Target, a DUF5666 domain-containing protein from a Chthoniobacterales bacterium: MKSFLRRRTLFFFAALLGTGIAFAAGEDKSVEFHGTVSALDLPANTITVRSREKDYVFQIDPQRCAIVKDGGVSSPGAPASGLGSAQIGDTVVGILVVEQAKPVVTHLYLTTKPETGVRVKEKPGFITSPYHPGGEAIDVRGYRRGSLLVDKANGRIFLVP

Starting nanobody binder: DVQLQESGGGSVQAGGSLTLSCTASGLSSSFNIMGWYRQAPGKERELIATILGNGLTRYKDSVQGRFIITRDNTGDNTKSTVTLQMNRLKPEDTAVYYCNTYDMTKAKQTWGQGTRVTVSS

Here is the predicted structure of the unmutated complex.
């Protein structure tokens, strides 16, 4: 039903070495960000995300933030704990909303190594998720090579080729 | 550390206008949240407007359409000035107005000292 990327709902913007923060369009007031994990403070529930050589510190409320690493398959029999599943160097795509002039992170998607989207033969500017080969074509004609996308079906991160 | 300097408060008759200004210095990046809160006598401090480094704004319903928040950043991202243009002021707008910034590189909120606005009938 839902595509991984639609023009009316912009969940993810990414570029290699981008700003790390993008705005979402449409009906919500969320902001997307991306980068790599450069620090973790689990007792304080903070994650530091590096983007374009700047570090951004995010306070995570585990009651309000869904944390998904590699589609949530990292722990047999039990889900990975909140930030405990994150590792330095992980690729991060996150979503936050602004409440009371403060960021509230609602989603963190993490992967140690993102796979690359699959170009659709004879359809330039379109790819499929590497996690659903032959699936719905995704229009990426506005994205730079190396941009990060999240497969909405499983929360897994992949790259625009 | 972030330093905030507020100005522009004062007294005005209902229907009048005032412009508040807040200059933040010592910012670590352009990605931060700046805003205005107000606190009327005997009431809790309330958020009335915010603006992000990318220009995205939000307003409390009671000021939507009357107040305009704008932002001017320096090119080196260490200094930013936020302006709140307050139009068609009502006696209910009487409060101490506080500038606020949230610095995402430090996960730290900083408050101004406040500037008083009095709207008389």
């Amino acid at each position: 039903m839902k595509s991984f990327l639609r023009r009316r709902t912009l969940f993810f913007f990414a570029a290699l070495l981008g700003t790390g923060i993008a705005f979402a369009a449409g009906e919500d007031k969320s902001v997307e960000f991306h980068g790599t994990v450069s620090a973790l403070d689990l007792p304080a529930n903070t994650i530091t995300v590096r983007s374009r050589e700047k570090d951004y510190v995010f306070q995570i409320d585990p009651q309000r933030c869904a944390i998904v690493k590699d589609g949530g398959v990292s722990s047999p029999g039990a889900p990975a704990s909140g930030l405990g599943s994150a590792q330095i160097g992980d690729t991060v795509v996150g979503i936050l909303v602004v409440e009371q002039a403060k960021p509230v992170v609602t989603h963190l998607y993490l992967t140690t190594k993102p796979e690359t989207g699959v170009r659709v033969k004879e359809k330039p500017g379109f790819i499929t998720s590497p996690y659903h080969p032959g699936g719905e074509a995704i229009d990426v004609r506005g994205y730079r090579r190396g941009s990060l996308l999240v497969d909405k079906a499983n929360g897994r991160i992949f790259l625009v080729p | 550390d972030v330093q905030l300097q507020e100005s522009g408060g004062g007294s005005v008759q209902a229907g009048g206008s005032l412009t508040l200004s807040c200059t933040a210095s010592g910012l670590s990046s352009s990605f931060n949240i700046m805003g205005w809160y107000r606190q009327a006598p005997g009431k809790e401090r309330e958020l009335i407007a915010t603006i992000l480094g990318n220009g995205l704004t939000r307003y409390k319903d009671s000021v939507q359409g009357r107040f305009i928040i704008t932002r001017d950043n320096t090119g080196d991202n260490t200094k930013s000035t936020v302006t709140l243009q307050m139009n068609r002021l009502k006696p209910e707008d009487t409060a101490v107005y506080y500038c606020n910034t949230y610095d995402m590189t430090k996960a730290k909120q900083t408050w101004g000292q406040g500037t008083r606005v009095t709207v008389s009938s």

The target site comprised strand residues Val31, Lys54 to Phe58, Leu96, Val98, Lys102 and Pro103, and loop residues Lys29, Gln100 and Ala101. Numbering is sequential along each chain, without an antibody scheme. All structures and binding effects here were computed, not measured. Each mutant was compared with the template, the best design up to that point, and every swap was in the binder.

Arg58Gln replaced a CDR2 arginine that lay against the like-charged target Lys29. The swap appeared beneficial to predicted binding and entered the template. Gln58 touched target Val98 and hydrogen-bonded to its backbone, while binder Leu56 reached target Phe23. Trading charge repulsion for a hydrogen bond probably helped.

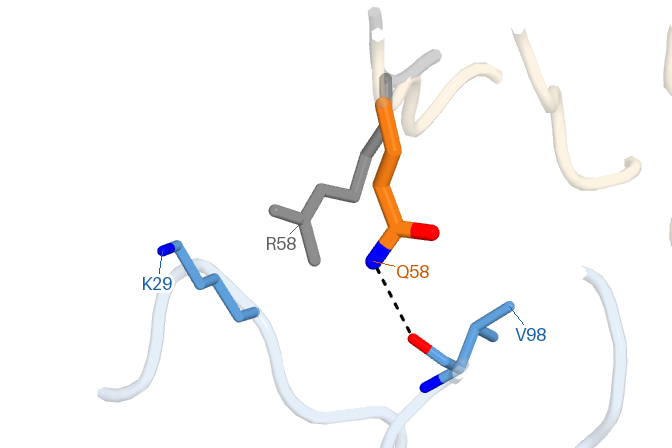
Arg58Gln with target Lys29 and Val98, showing the old side chain in gray, the new in orange and target residues in blue. The close-ups each come from a single predicted structure, whose polar contacts are dashed; a bond that most other predictions lack is treated as absent in the text.

Thr50Val changed a CDR2 residue resting on target Ala101. The prediction was that it weakened binding. Val50 still met Ala101, but binder Leu56 lost target Phe23, and binder Gln58 lost its nonpolar contact with target Val98. Since the two side chains are similar in shape, the threonine hydroxyl may have helped position CDR2.

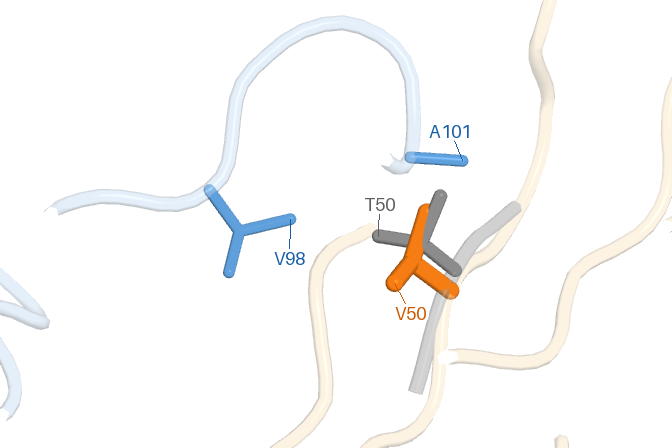
Thr50Val with target Val98 and Ala101.

Tyr102Phe removed the hydroxyl from a CDR3 ring lying against target Lys102 and Pro103. Predicted binding dropped. Phe102 kept both neighbors, so the contacts did not explain the loss.

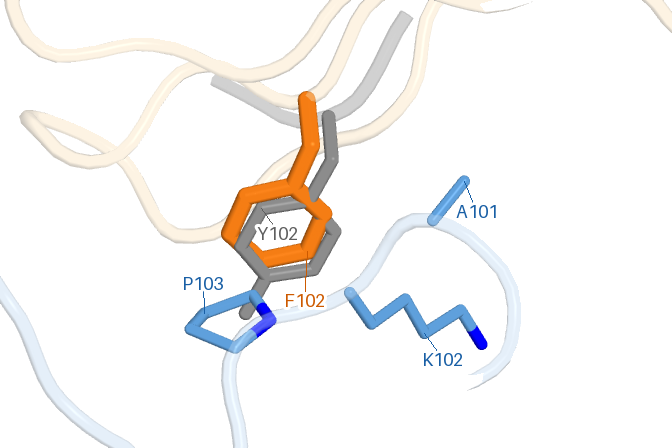
Tyr102Phe with target Ala101, Lys102 and Pro103.

Gln58Val replaced the glutamine bonded to the backbone of target Val98. With this swap, the binder was predicted to bind far less tightly. No reliable bound arrangement emerged. Valine is short and has no polar side-chain group, so it presumably could not replace that bond.

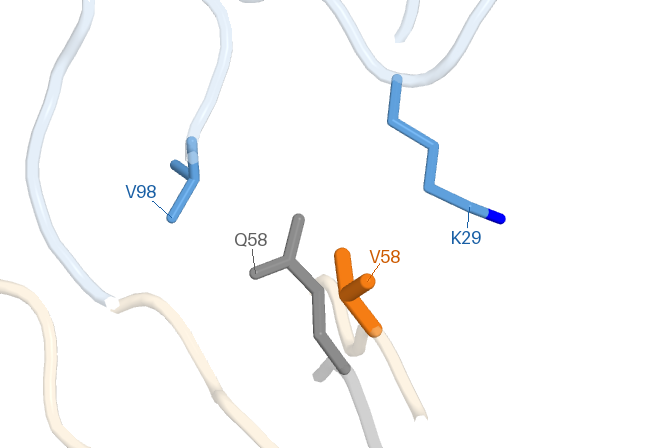
Gln58Val with target Lys29 and Val98.

Ser28Gly altered a CDR1 residue whose backbone hydrogen-bonded to target Lys54. It appeared favorable for computed binding and was carried forward. The bond persisted and no new contact explained the gain, although glycine may have let the loop settle more comfortably.

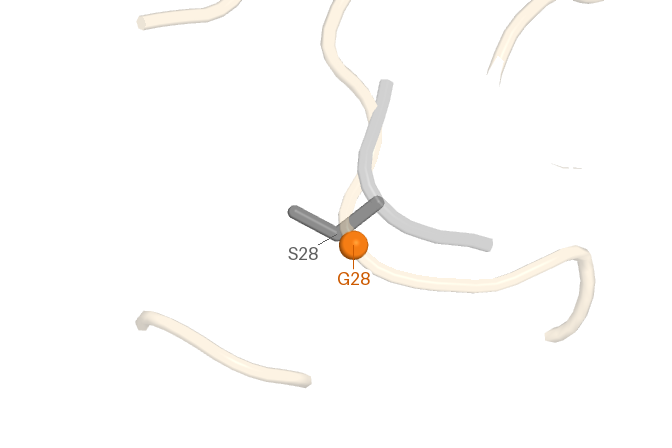
Ser28Gly, with no target residue near enough to be drawn.

Phe31Ile replaced a CDR1 ring that contacted target Ile21 and Tyr56. The modelled effect was much weaker binding. Ile31 only grazed Tyr56, which binder Ser29 also lost, and binder Gln58 came away from target Val98. Binder Met104 gained target Phe58. The broad ring had probably steadied the wider interface.

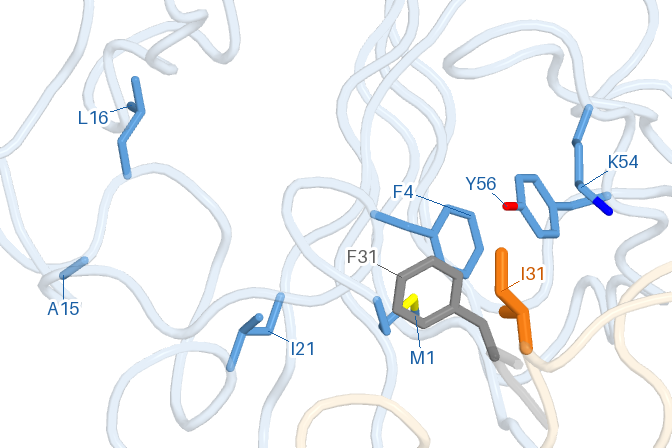
Phe31Ile with target residues including Ile21, Lys54 and Tyr56.

Gln58Arg restored the original residue in place of the glutamine that engaged target Val98. Predicted binding fell. Arg58 gave up the hydrogen bond and returned to target Lys29, again suggesting that a neutral amide suited this spot better than a positive charge.

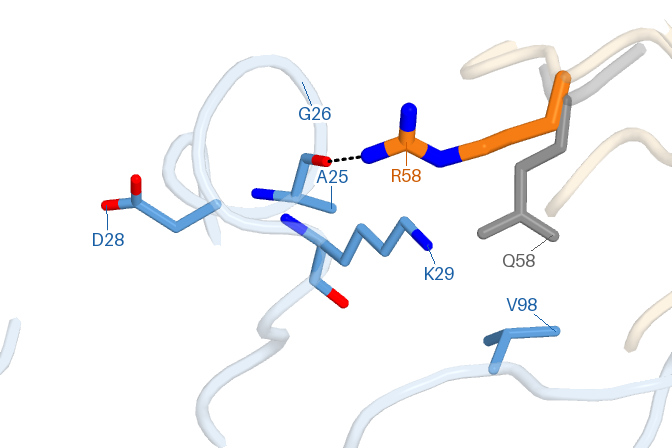
Gln58Arg with target residues including Lys29 and Val98.

Gly28Tyr added a large ring where the binder backbone bonded to target Lys54. With it, the modelled binder held the target less tightly. Tyr28 merely brushed Lys54, without the bond. Binder Ser29 lost target Tyr56, while binder Met104 gained target Phe58. The ring may have shifted CDR1.

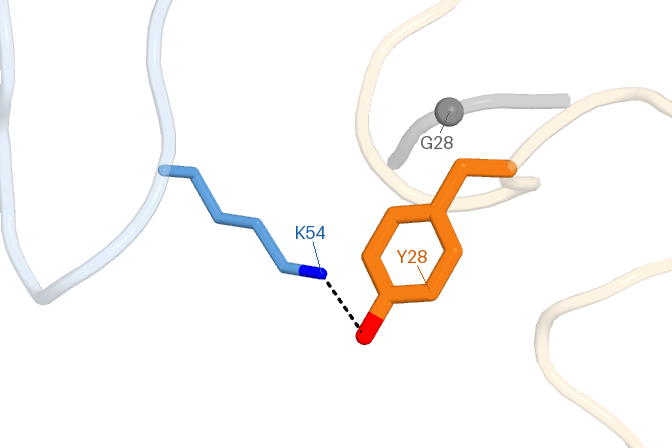
Gly28Tyr with target Lys54.

Ile33Ser changed a CDR1 residue nestled among target Val98, Ala101, Lys102 and Pro103. It appeared highly detrimental to predicted binding. The complex could no longer be modelled with confidence, probably because a small polar residue left this largely nonpolar patch unfilled.

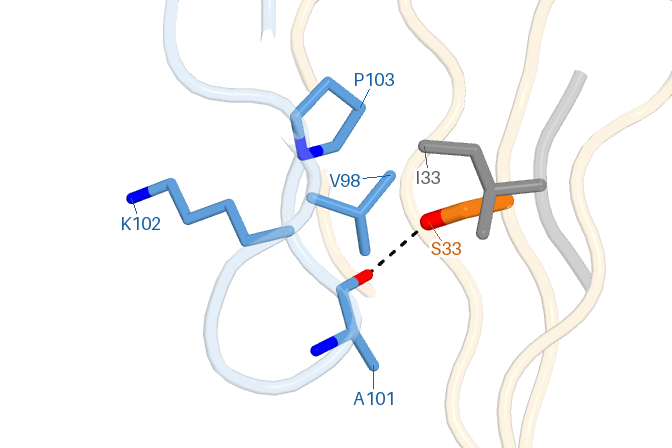
Ile33Ser with target Val98, Ala101, Lys102 and Pro103.

Asn100Tyr replaced a CDR3 residue that scarcely reached target Ala101. The prediction was that it strengthened binding, and it joined the template. Tyr100 lay against Ala101 and hydrogen-bonded to its backbone, although binder Ile33 lost target Pro103. The longer side chain apparently bridged a gap that asparagine could not.

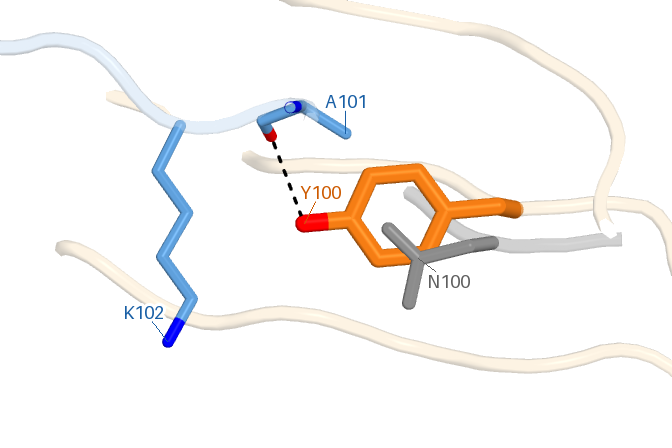
Asn100Tyr with target Ala101 and Lys102.

Leu56Met changed a CDR2 residue that by then leaned on target Lys29. Computed binding stayed about level, and leucine was retained. Met56 touched target Val31 as well as Lys29, but the extra contact apparently added little.

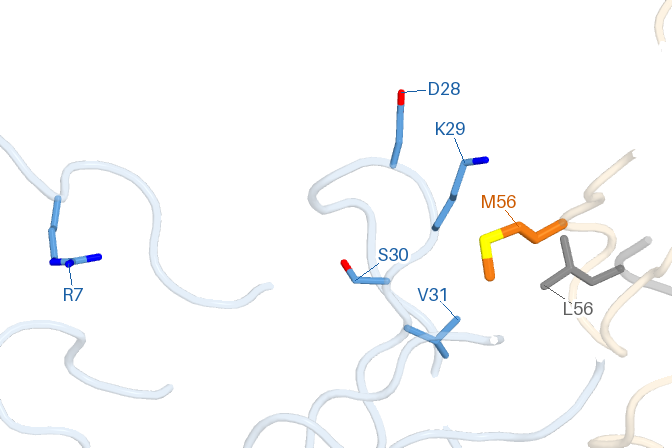
Leu56Met with target residues including Lys29 and Val31.

Lys108Arg altered a CDR3 residue with no persistent target contact. With this swap, the binder was expected to bind about as tightly, and the template stood. Arg108 kept the charge and also stayed clear of the target, which probably accounted for the result.

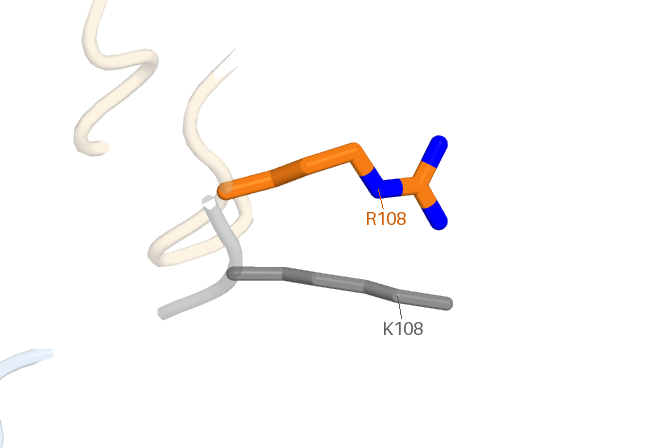
Lys108Arg, with no target residue near enough to be drawn.

Leu52Ile reshaped a CDR2 side chain adjoining target Val98. It appeared inconsequential for predicted binding and was not adopted. Ile52 met target Val31 and Val98, and binder Ile33 regained target Pro103. Either isomer seemed to cover this hydrophobic surface adequately.

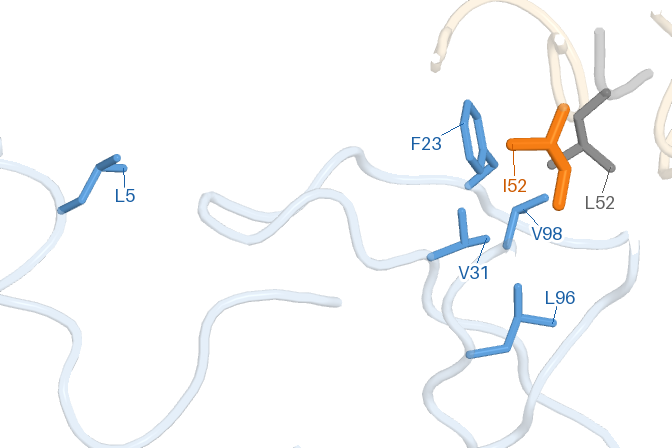
Leu52Ile with target residues including Val31, Leu96 and Val98.

Phe31Gly removed the ring resting on target Tyr56. The computed effect was greatly weakened binding. Gly31 made only glancing contact with target Ile21 and Tyr56. Binder Gly28 lost its bond to target Lys54, and binder Ser29 lost both Lys54 and Tyr56. Together with the isoleucine result, this suggested that the ring anchored CDR1.

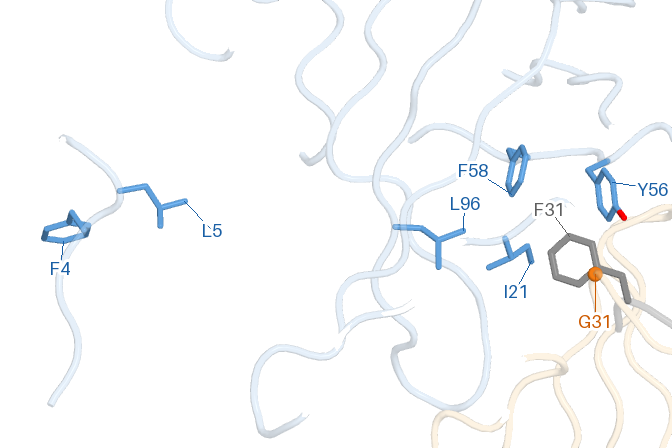
Phe31Gly with target residues including Ile21, Tyr56 and Phe58.

Gly28Arg placed a long, charged side chain on the residue whose backbone bonded to target Lys54. Predicted binding held roughly steady, and glycine stayed. The bond survived, so size alone did not seem to exclude a residue here. Flexible arginine may have turned toward solvent.

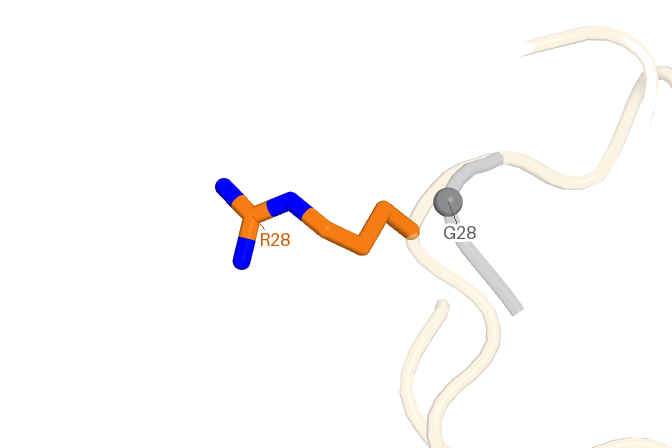
Gly28Arg, with the old binder overlaid on the new pose and no target residue near enough to be drawn.

Gly28Leu put a branched hydrophobic residue at the same backbone link to target Lys54. With it, the binder was predicted to bind less tightly. The bond remained, but binder Ser29 lost target Tyr56, as it had with Tyr28. Both hydrophobic side chains may have disturbed the neighboring part of the loop.

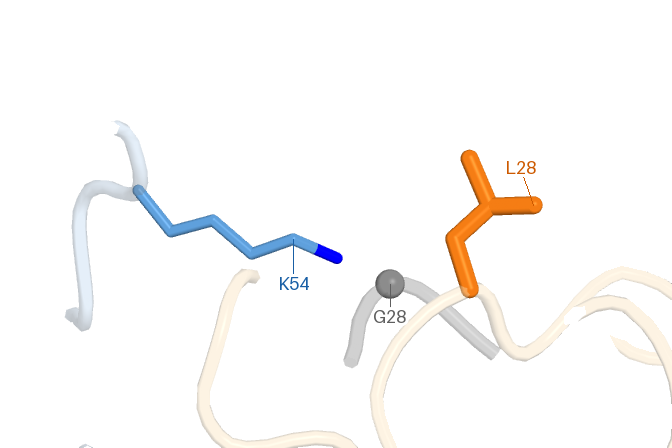
Gly28Leu with target Lys54, the old binder overlaid on the new pose.

The best design was Ser28Gly + Arg58Gln + Asn100Tyr. It had a confidently modelled interface and far better predicted binding than the starting nanobody.

Its sequence: DVQLQESGGGSVQAGGSLTLSCTASGLGSSFNIMGWYRQAPGKERELIATILGNGLTQYKDSVQGRFIITRDNTGDNTKSTVTLQMNRLKPEDTAVYYCYTYDMTKAKQTWGQGTRVTVSS

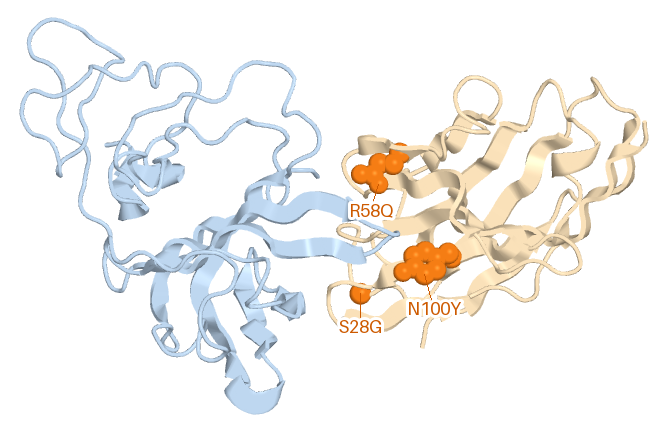
The final complex, with the target in pale blue, the binder in pale orange and side chains that differ from the start as orange spheres.

Overall, the predictions favored a binder that covered the target from Val98 to Pro103 with nonpolar surface and hydrogen-bonded to its exposed backbone. That meant hydrophobic Ile33, neutral Gln58 for the backbone of target Val98, and the reach of Tyr100 for that of target Ala101. Binder Thr50 and Tyr102 fared better than their hydroxyl-free counterparts. At target Tyr56, the predictions favored the aromatic ring of binder Phe31, with glycine or arginine at binder position 28 bonding to target Lys54 through the backbone. Binder Met104 also formed a backbone-to-backbone bond with target Val57, though no swap tested it.

The predictions most strongly disfavored isoleucine or glycine at binder position 31, serine at 33 and valine at 58. They also counted against arginine at 58, beside target Lys29, and tyrosine or leucine at 28. Conservative swaps at binder positions 52, 56 and 108 were tolerated, but brought no clear predicted gain even when they added contacts.